Engineer: How does a small helical binder grip a surface that mixes greasy side chains with polar groups and exposed backbone, all competing with water? The target is a bifunctional 4-hydroxy-2-oxoglutarate aldolase/2-dehydro-3-deoxy-phosphogluconate aldolase from Cytophagia, possibly one domain of it.

Target: MTSQLIEATVQSIEQSAIVPVFYHDDADICLSVLKVCHQAGVKVFEFTNRGAAALKNFEVLQNYAAQHPDLLLGIGTILSTEESKTFLSKGARFVVSPALIPSMCAIQANSYTPWIPGCGTVTEVVKAKELGARLIKVFPGNVLGPAFVSAVRAILPEVKLMPTGGVEPTINNLTAWFDAGVVAVGMGSQLFTKELISKQDWSGMEKRVKDTLSMINQIKN

Starting binder, 66 residues: MSKIEILRKIIKKLEKIYKDDESLRELIEAIKDQIDKHDDPDDDAIYNQISQLISFVIYLAKQKNK

This is the structural model for those sequences.
């Protein structure tokens, strides 16, 4: 039996079609990036457990996201159910692992939080689906490529896939992914360049995110 | 009134408002089930999580009207 709340959350991720992925040690930078993405029209955001400040900075982001029901804030780079519990208690709306860790399917036992495992083989995709994953991250995306997505969907046409890693904010790259049948893309350093972050160029970042959303809307229409 | 009682009161109102929309009814019932699973009527983390789910469902309902 599929949880309706999990399905609704996955459908919101599909409708957003982009999931920005971000980490920074400075909470003010994290909040500025989240606000800029939200102002640009992003509805789904993945913060990551990549440093000692991750939990503290997630709490800052969650204070903002809690005021905006249209915004789904999730946590990535989670490698165990134990790690996930802390972020879930702080309001994470979805949990991403970079690998298929079968015990993490227990996250979905609460019936409202999607678990999104990273998979790099057909066998892992089949196993993730069997364990109840409703959305599967293709990771690392630039290594596997759109051809991997096409091959998986030829066997499992109902599976929902989202690549992360090296996805580029260009019409050609995004077209290749969506033509292969992905439902959304995760985008990190290709979206949030070192120059944008170091200069704290929030207006430039907002424009880059808006342009990326516009490209995706053109491709999907 | 306890945090759980507040949530139950909100859910009852939403059940009446959206009774004729099958998909929203299913989401509201799923939230009601989450409220019913918890023993601690004043757990702040559960209250905040369920409040956020309620806000999300209200947001989805407003999108259907636009």
């Amino acid at each position: 039996m599929t949880s309706q709340l999990i399905e609704a959350t996955v459908q919101s991720i599909e409708q957003s079609a982009i999931v920005p992925v971000f980490y920074h040690d400075d909470a003010d930078i994290c909040l500025s990036v989240l606000k800029v993405c939200h102002q640009a029209g992003v509805k789904v955001f993945e913060f990551t457990n990549r440093g000692a400040a991750a939990l503290k900075n997630f709490e800052v982001l969650q204070n903002y996201a809690a005021q905006h029901p249209d915004l789904l804030l999730g946590i990535g780079t989670i490698l165990s159910t134990e790690e996930s519990k802390t972020f879930l208690s702080k309001g994470a709306r979805f949990v991403v692992s970079p690998a298929l860790i079968p015990s993490m399917c227990a996250i979905q036992a609460n019936s409202y939080t999607p678990w999104i495992p990273g998979c790099g083989t057909v066998t892992e995709v089949v196993k993730a689906k069997e364990l109840g994953a409703r959305l599967i991250k293709v990771f690392p995306g630039n290594v596997l490529g759109p051809a991997f997505v096409s091959a998986v969907r030829a066997i499992l046409p109902e599976v929902k896939l989202m690549p992360t890693g090296g996805v580029e904010p260009t019409i050609n790259n995004l077209t290749a992914w969506f033509d292969a049948g992905v439902v959304a893309v995760g985008m990190g350093s290709q979206l949030f360049t070192k120059e944008l972050i170091s200069k704290q160029d929030w207006s430039g970042m907002e424009k880059r995110v808006k342009d990326t959303l516009s490209m995706i809307n053109q491709i999907k229409n | 009134m306890s945090k759980i009682e507040i949530l139950r009161k909100i859910i009852k109102k939403l059940e009446k408002i959206y009774k004729d929309d099958e998909s929203l009814r299913e989401l509201i019932e799923a939230i009601k089930d989450q409220i019913d699973k918890h023993d601690d009527p004043d757990d702040d983390a559960i209250y905040n999580q369920i409040s956020q789910l309620i806000s999300f469902v209200i947001y989805l309902a407003k999108q259907k009207n636009k």

Analyst: It has to cover the nonpolar patches and replace the hydrogen bonds of any water it displaces. Here it starts with its second helix along the target's Gln4, Leu5 and Ala8, and its third reaching from the target's Tyr112 to Pro69. All structures and outcomes here are computed, not measured, and may be mistaken.

Engineer: Would I regret ordering Glu26 to Asp, Ala30 to Ile and Gln52 to Asn?

Analyst: Probably; predicted binding gets much worse. The originals meet the target's Gln4, Leu5 and Gln62 respectively, but the variant has no reliable placement. Shorter reach or added bulk could be responsible.

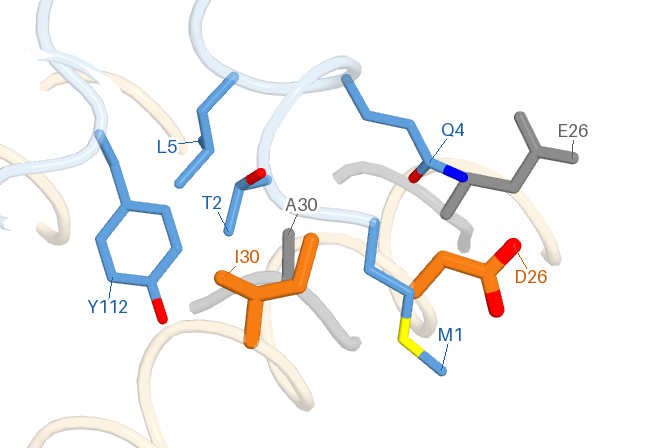
Binder mutations Ala30 to Ile and Glu26 to Asp near target Gln4, Leu5 and Tyr112, with old side chains gray, new ones orange and target residues blue. Each close-up shows one of several predicted models, with close polar atoms joined by dashes; the text goes by what most predictions agree on, which may be fewer bonds.

Engineer: After Leu53 to Ser and Val57 to Thr, how well does it bind?

Analyst: Probably less well. Position 53 trades the target's Tyr112 for Leu5, while 57 loses its faint touch on Leu5. Hydrogen bonds also rearrange nearby. Both mutations remove nonpolar surface, which may be the cost.

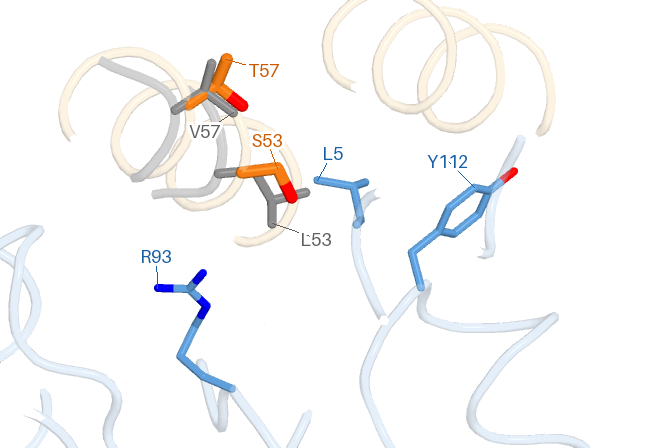
Leu53 to Ser and Val57 to Thr, with target Leu5, Arg93 and Tyr112.

Engineer: Would Ala45 to Gly make the binder better?

Analyst: Probably not; it looks far worse. Either residue just grazes the target's Ser89, though the binder's Gln34 loses its hydrogen bond to the target's Asn110 backbone. Glycine can loosen a helix, but the contacts hardly explain such a drop.

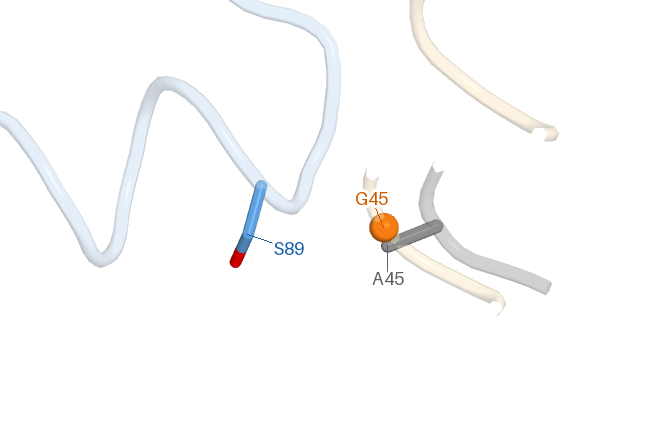
Ala45 to Gly beside target Ser89.

Engineer: Are Glu22 to Lys, Ala45 to Gly and Leu53 to Gln worth keeping together?

Analyst: Yes, predicted binding improves, making this the running best. Position 22 stays off the target, and Gly45 only skims it. Where Leu53 rested on the target's Tyr112, glutamine hydrogen-bonds to the Ser111 backbone. The binder's Asn48 also gains a bond to the target's Ser89 backbone, while its Gln34 and Gln49 each lose one. An amide suits exposed backbone, but Gln53 is not isolated, and glycine's effect evidently depends on its company.

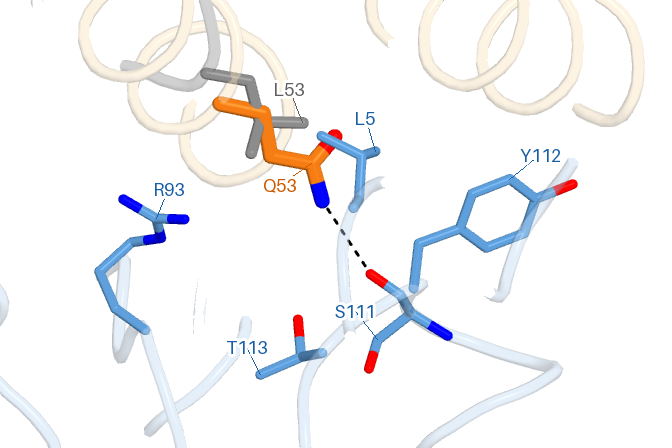
Leu53 to Gln, with target Leu5, Ser111 and Tyr112.

Engineer: With Gln34 to Glu, Gln52 to Ser and Ser55 to Gln, does it hold on more tightly?

Analyst: Seemingly not; its modelled grip loosens sharply. Glu34 still lies against the target's Tyr112. Ser52, however, gives up the bond to the target's Gln62 and the packing on Ala66, and Gln55 only brushes Pro69, where serine sat snugly. Thinner contact along the third helix may be to blame.

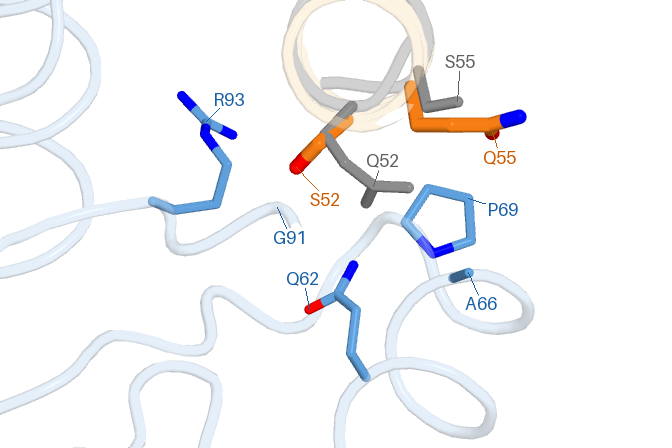
Gln52 to Ser and Ser55 to Gln, with target Gln62, Ala66 and Pro69.

Engineer: Is Glu29 to Pro with Asp33 to Trp an upgrade or a downgrade?

Analyst: A large predicted downgrade, with no trustworthy docked arrangement. Glu29 lies against the target's Met1, and Asp33 hydrogen-bonds to its Tyr112. Proline could disrupt the second helix, and tryptophan cannot accept a hydrogen bond as aspartate does.

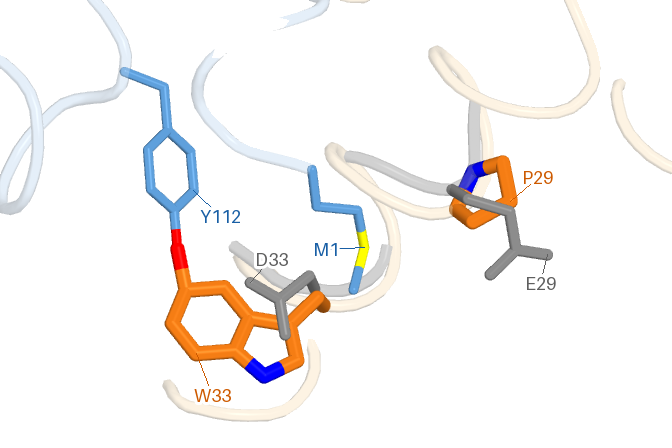
Asp33 to Trp and Glu29 to Pro, with target Met1 and Tyr112.

Engineer: Is Glu29 to Tyr something I'd regret ordering?

Analyst: Not really; predicted binding is about unchanged, and the running best stands. Both side chains rest on the target's Met1, suggesting that this contact cares little about charge or aromaticity.

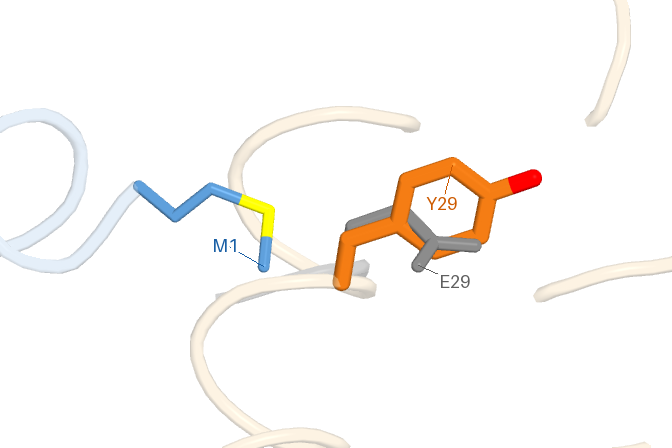
Glu29 to Tyr beside target Met1.

Engineer: How well does it bind after Glu26 to His, Leu27 to Val and Gln49 to Asn?

Analyst: Probably far less well. His26 keeps the contact with the target's Gln4, but Val27 no longer reaches Ala8, and Asn49 swaps packing on Ser111 for glancing touches. The binder's Asn48 also loses its backbone partner. The shortened side chains may leave gaps.

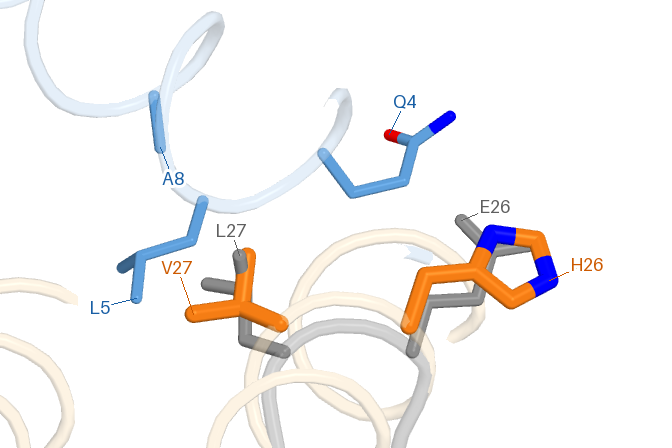
Leu27 to Val and Glu26 to His, with target Gln4, Leu5 and Ala8.

Engineer: Would Gln34 to His make the binder better?

Analyst: Probably, yes, and it becomes the running best. Glutamine lies against the target's Tyr112, whereas histidine covers Ser111 too. The binder's Gln53 also adds a bond to that tyrosine's backbone. This lone mutation earns the credit, perhaps because a compact polar ring fits the loop.

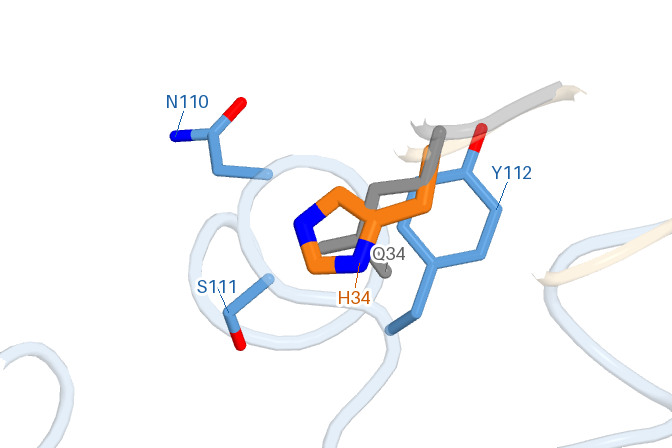
Gln34 to His, with target Asn110, Ser111 and Tyr112.

Engineer: If Leu27 to Met and Gln52 to Phe were adopted, would they be worth keeping?

Analyst: Yes, computed binding improves, and both enter the running best. Met27 retains leucine's contacts with the target's Gln4, Leu5 and Ala8. Position 52 spreads from the target's Ala66 to Gln62, Ala65, Gly91 and Arg93 as well. The binder's Ser23 and His34 gain bonds to the target's Gln4 and Ser111 backbone, though its Gln53 drops the Tyr112 bond and its Ser55 leaves Pro69. The ring's broad coverage is a plausible cause, but methionine may contribute.

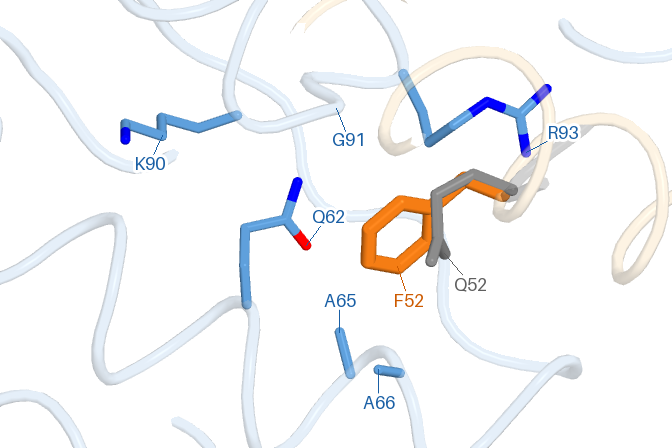
Gln52 to Phe, with target Gln62, Ala65, Ala66, Gly91 and Arg93.

Engineer: Does the variant with Glu26 to Lys and Phe56 to Ile hold on more tightly?

Analyst: Seemingly not; its predicted grip is far weaker, and its position uncertain. Glu26 meets the target's Gln4, while Phe56 nestles among Leu5, Ala8, Thr9, Ser12, Leu72 and Arg93. Isoleucine may not fill that space, although the charge reversal could also matter.

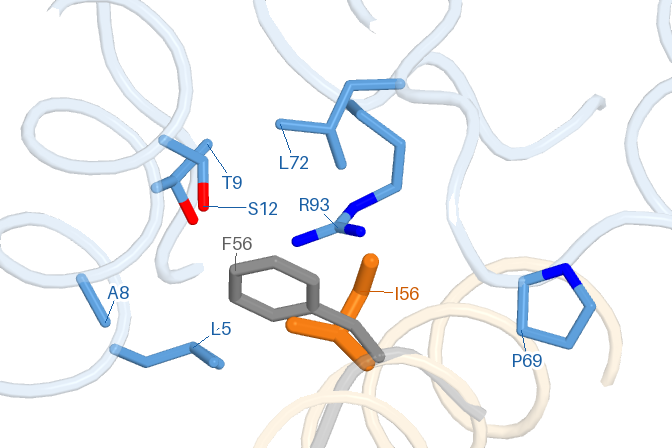
Phe56 to Ile laid onto the earlier design's pose, with target Leu5, Ala8, Leu72 and Arg93.

Engineer: Upgrade or downgrade: Asp33 to Glu, Gly45 to Lys and Gln53 to Lys?

Analyst: A steep predicted downgrade, without a dependable binding mode. Asp33 and Gln53 bond to the target's Tyr112 and Ser111 backbone respectively, and Gly45 skims Leu88 and Ser89. Longer side chains may crowd these spots, and Lys53 would bring positive charge near the target's Arg93.

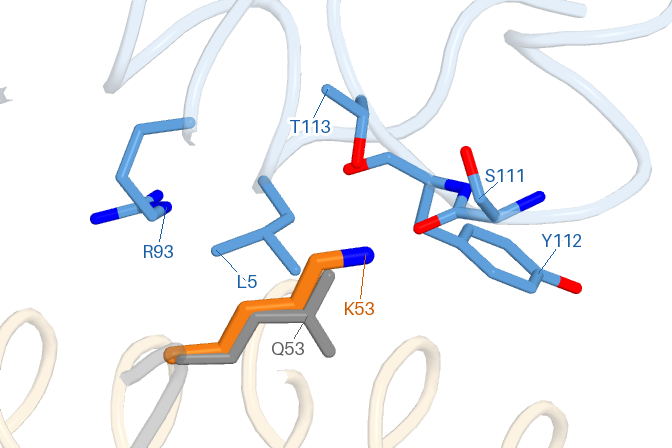
Gln53 to Lys laid onto the earlier design's pose, with target Arg93, Ser111 and Tyr112.

Engineer: Would I regret ordering Gly45 to Gln, Gln49 to Tyr and Phe56 to Gln?

Analyst: Probably; expected binding falls greatly, and no convincing complex emerges. Positions 45 and 49 grow beside the target's Leu88, while 56 loses its ring again. That fits a need for phenylalanine there without proving it.

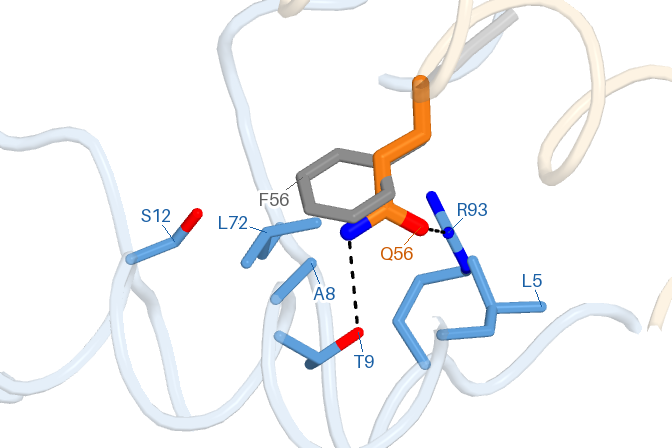
Phe56 to Gln, with target Leu5, Ala8, Leu72 and Arg93.

Engineer: After Val57 to Asn, how well does it bind?

Analyst: Probably much less well. Valine scarcely meets the target's Leu5, and asparagine just grazes Leu5 and Ala8. Yet despite gains elsewhere, the binder's Ser23 and Glu26 let go of the target's Gln4, and its Ala30 leaves Tyr112. Valine may support the packing between the binder's helices, which would also fit the earlier threonine result.

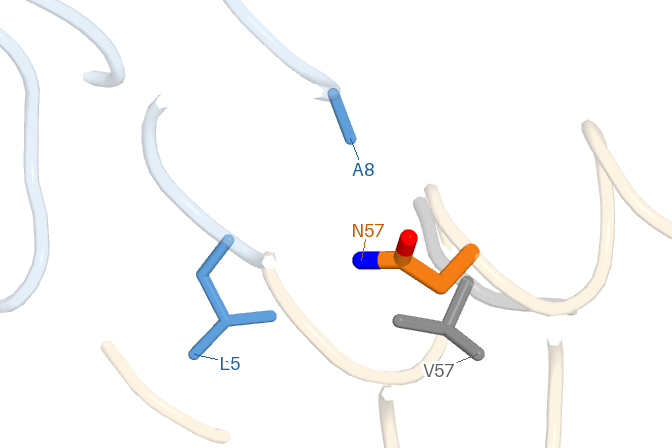
Val57 to Asn, with target Leu5 and Ala8.

Engineer: Would His34 to Tyr with Asp44 to Asn make the binder better?

Analyst: Probably not; it looks worse. Tyr34 still covers the target's Ser111 and Tyr112 but lacks histidine's backbone bond, and the binder's Phe56 slips off the target's Leu5. Position 44 stays at the fringe of the target's Ser89. The missing bond may matter, though the lost charge cannot be excluded.

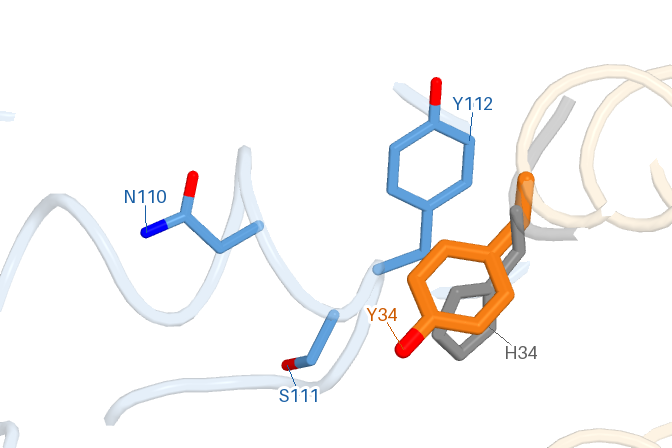
His34 to Tyr, with target Asn110, Ser111 and Tyr112.

Engineer: Which design comes out best overall?

Analyst: The one carrying Glu22 to Lys, Leu27 to Met, Gln34 to His, Ala45 to Gly, Gln52 to Phe and Leu53 to Gln. It is predicted to bind far better than the start, with a confidently modelled interface.

Final binder: MSKIEILRKIIKKLEKIYKDDKSLREMIEAIKDHIDKHDDPDDDGIYNQISFQISFVIYLAKQKNK

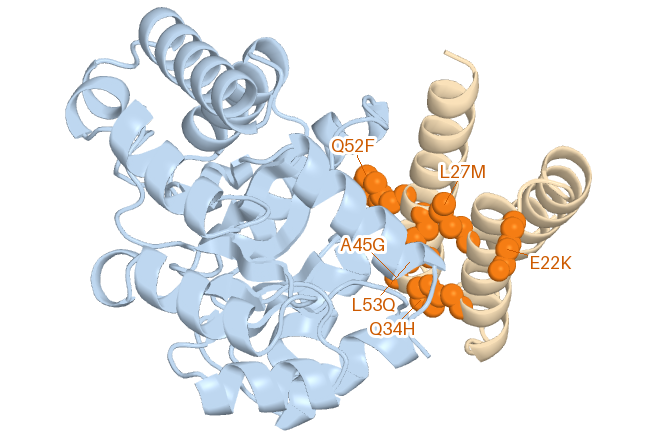
The final complex, with the target pale blue, the binder pale orange and side chains that differ from the start as orange spheres.

Engineer: So what does this target want from a binder?

Analyst: The predictions favor broad aromatic side chains at binder positions 52 and 56, over the target's Ala66 and Leu72 patches, and a long nonpolar one at 27 against its first helix. Around the target's Ser111 and Tyr112, they favor hydrogen-bonding partners: Asp33, His34 and Gln53 on the binder. They also favor keeping the binder's Val57, despite its minimal target contact, while position 29 tolerates tyrosine.

They disfavor polar replacements at 57 and, with less certainty because these came alongside other mutations, short side chains at 27 or 52, losing the ring at 56, lysine at 53 and proline within the second helix.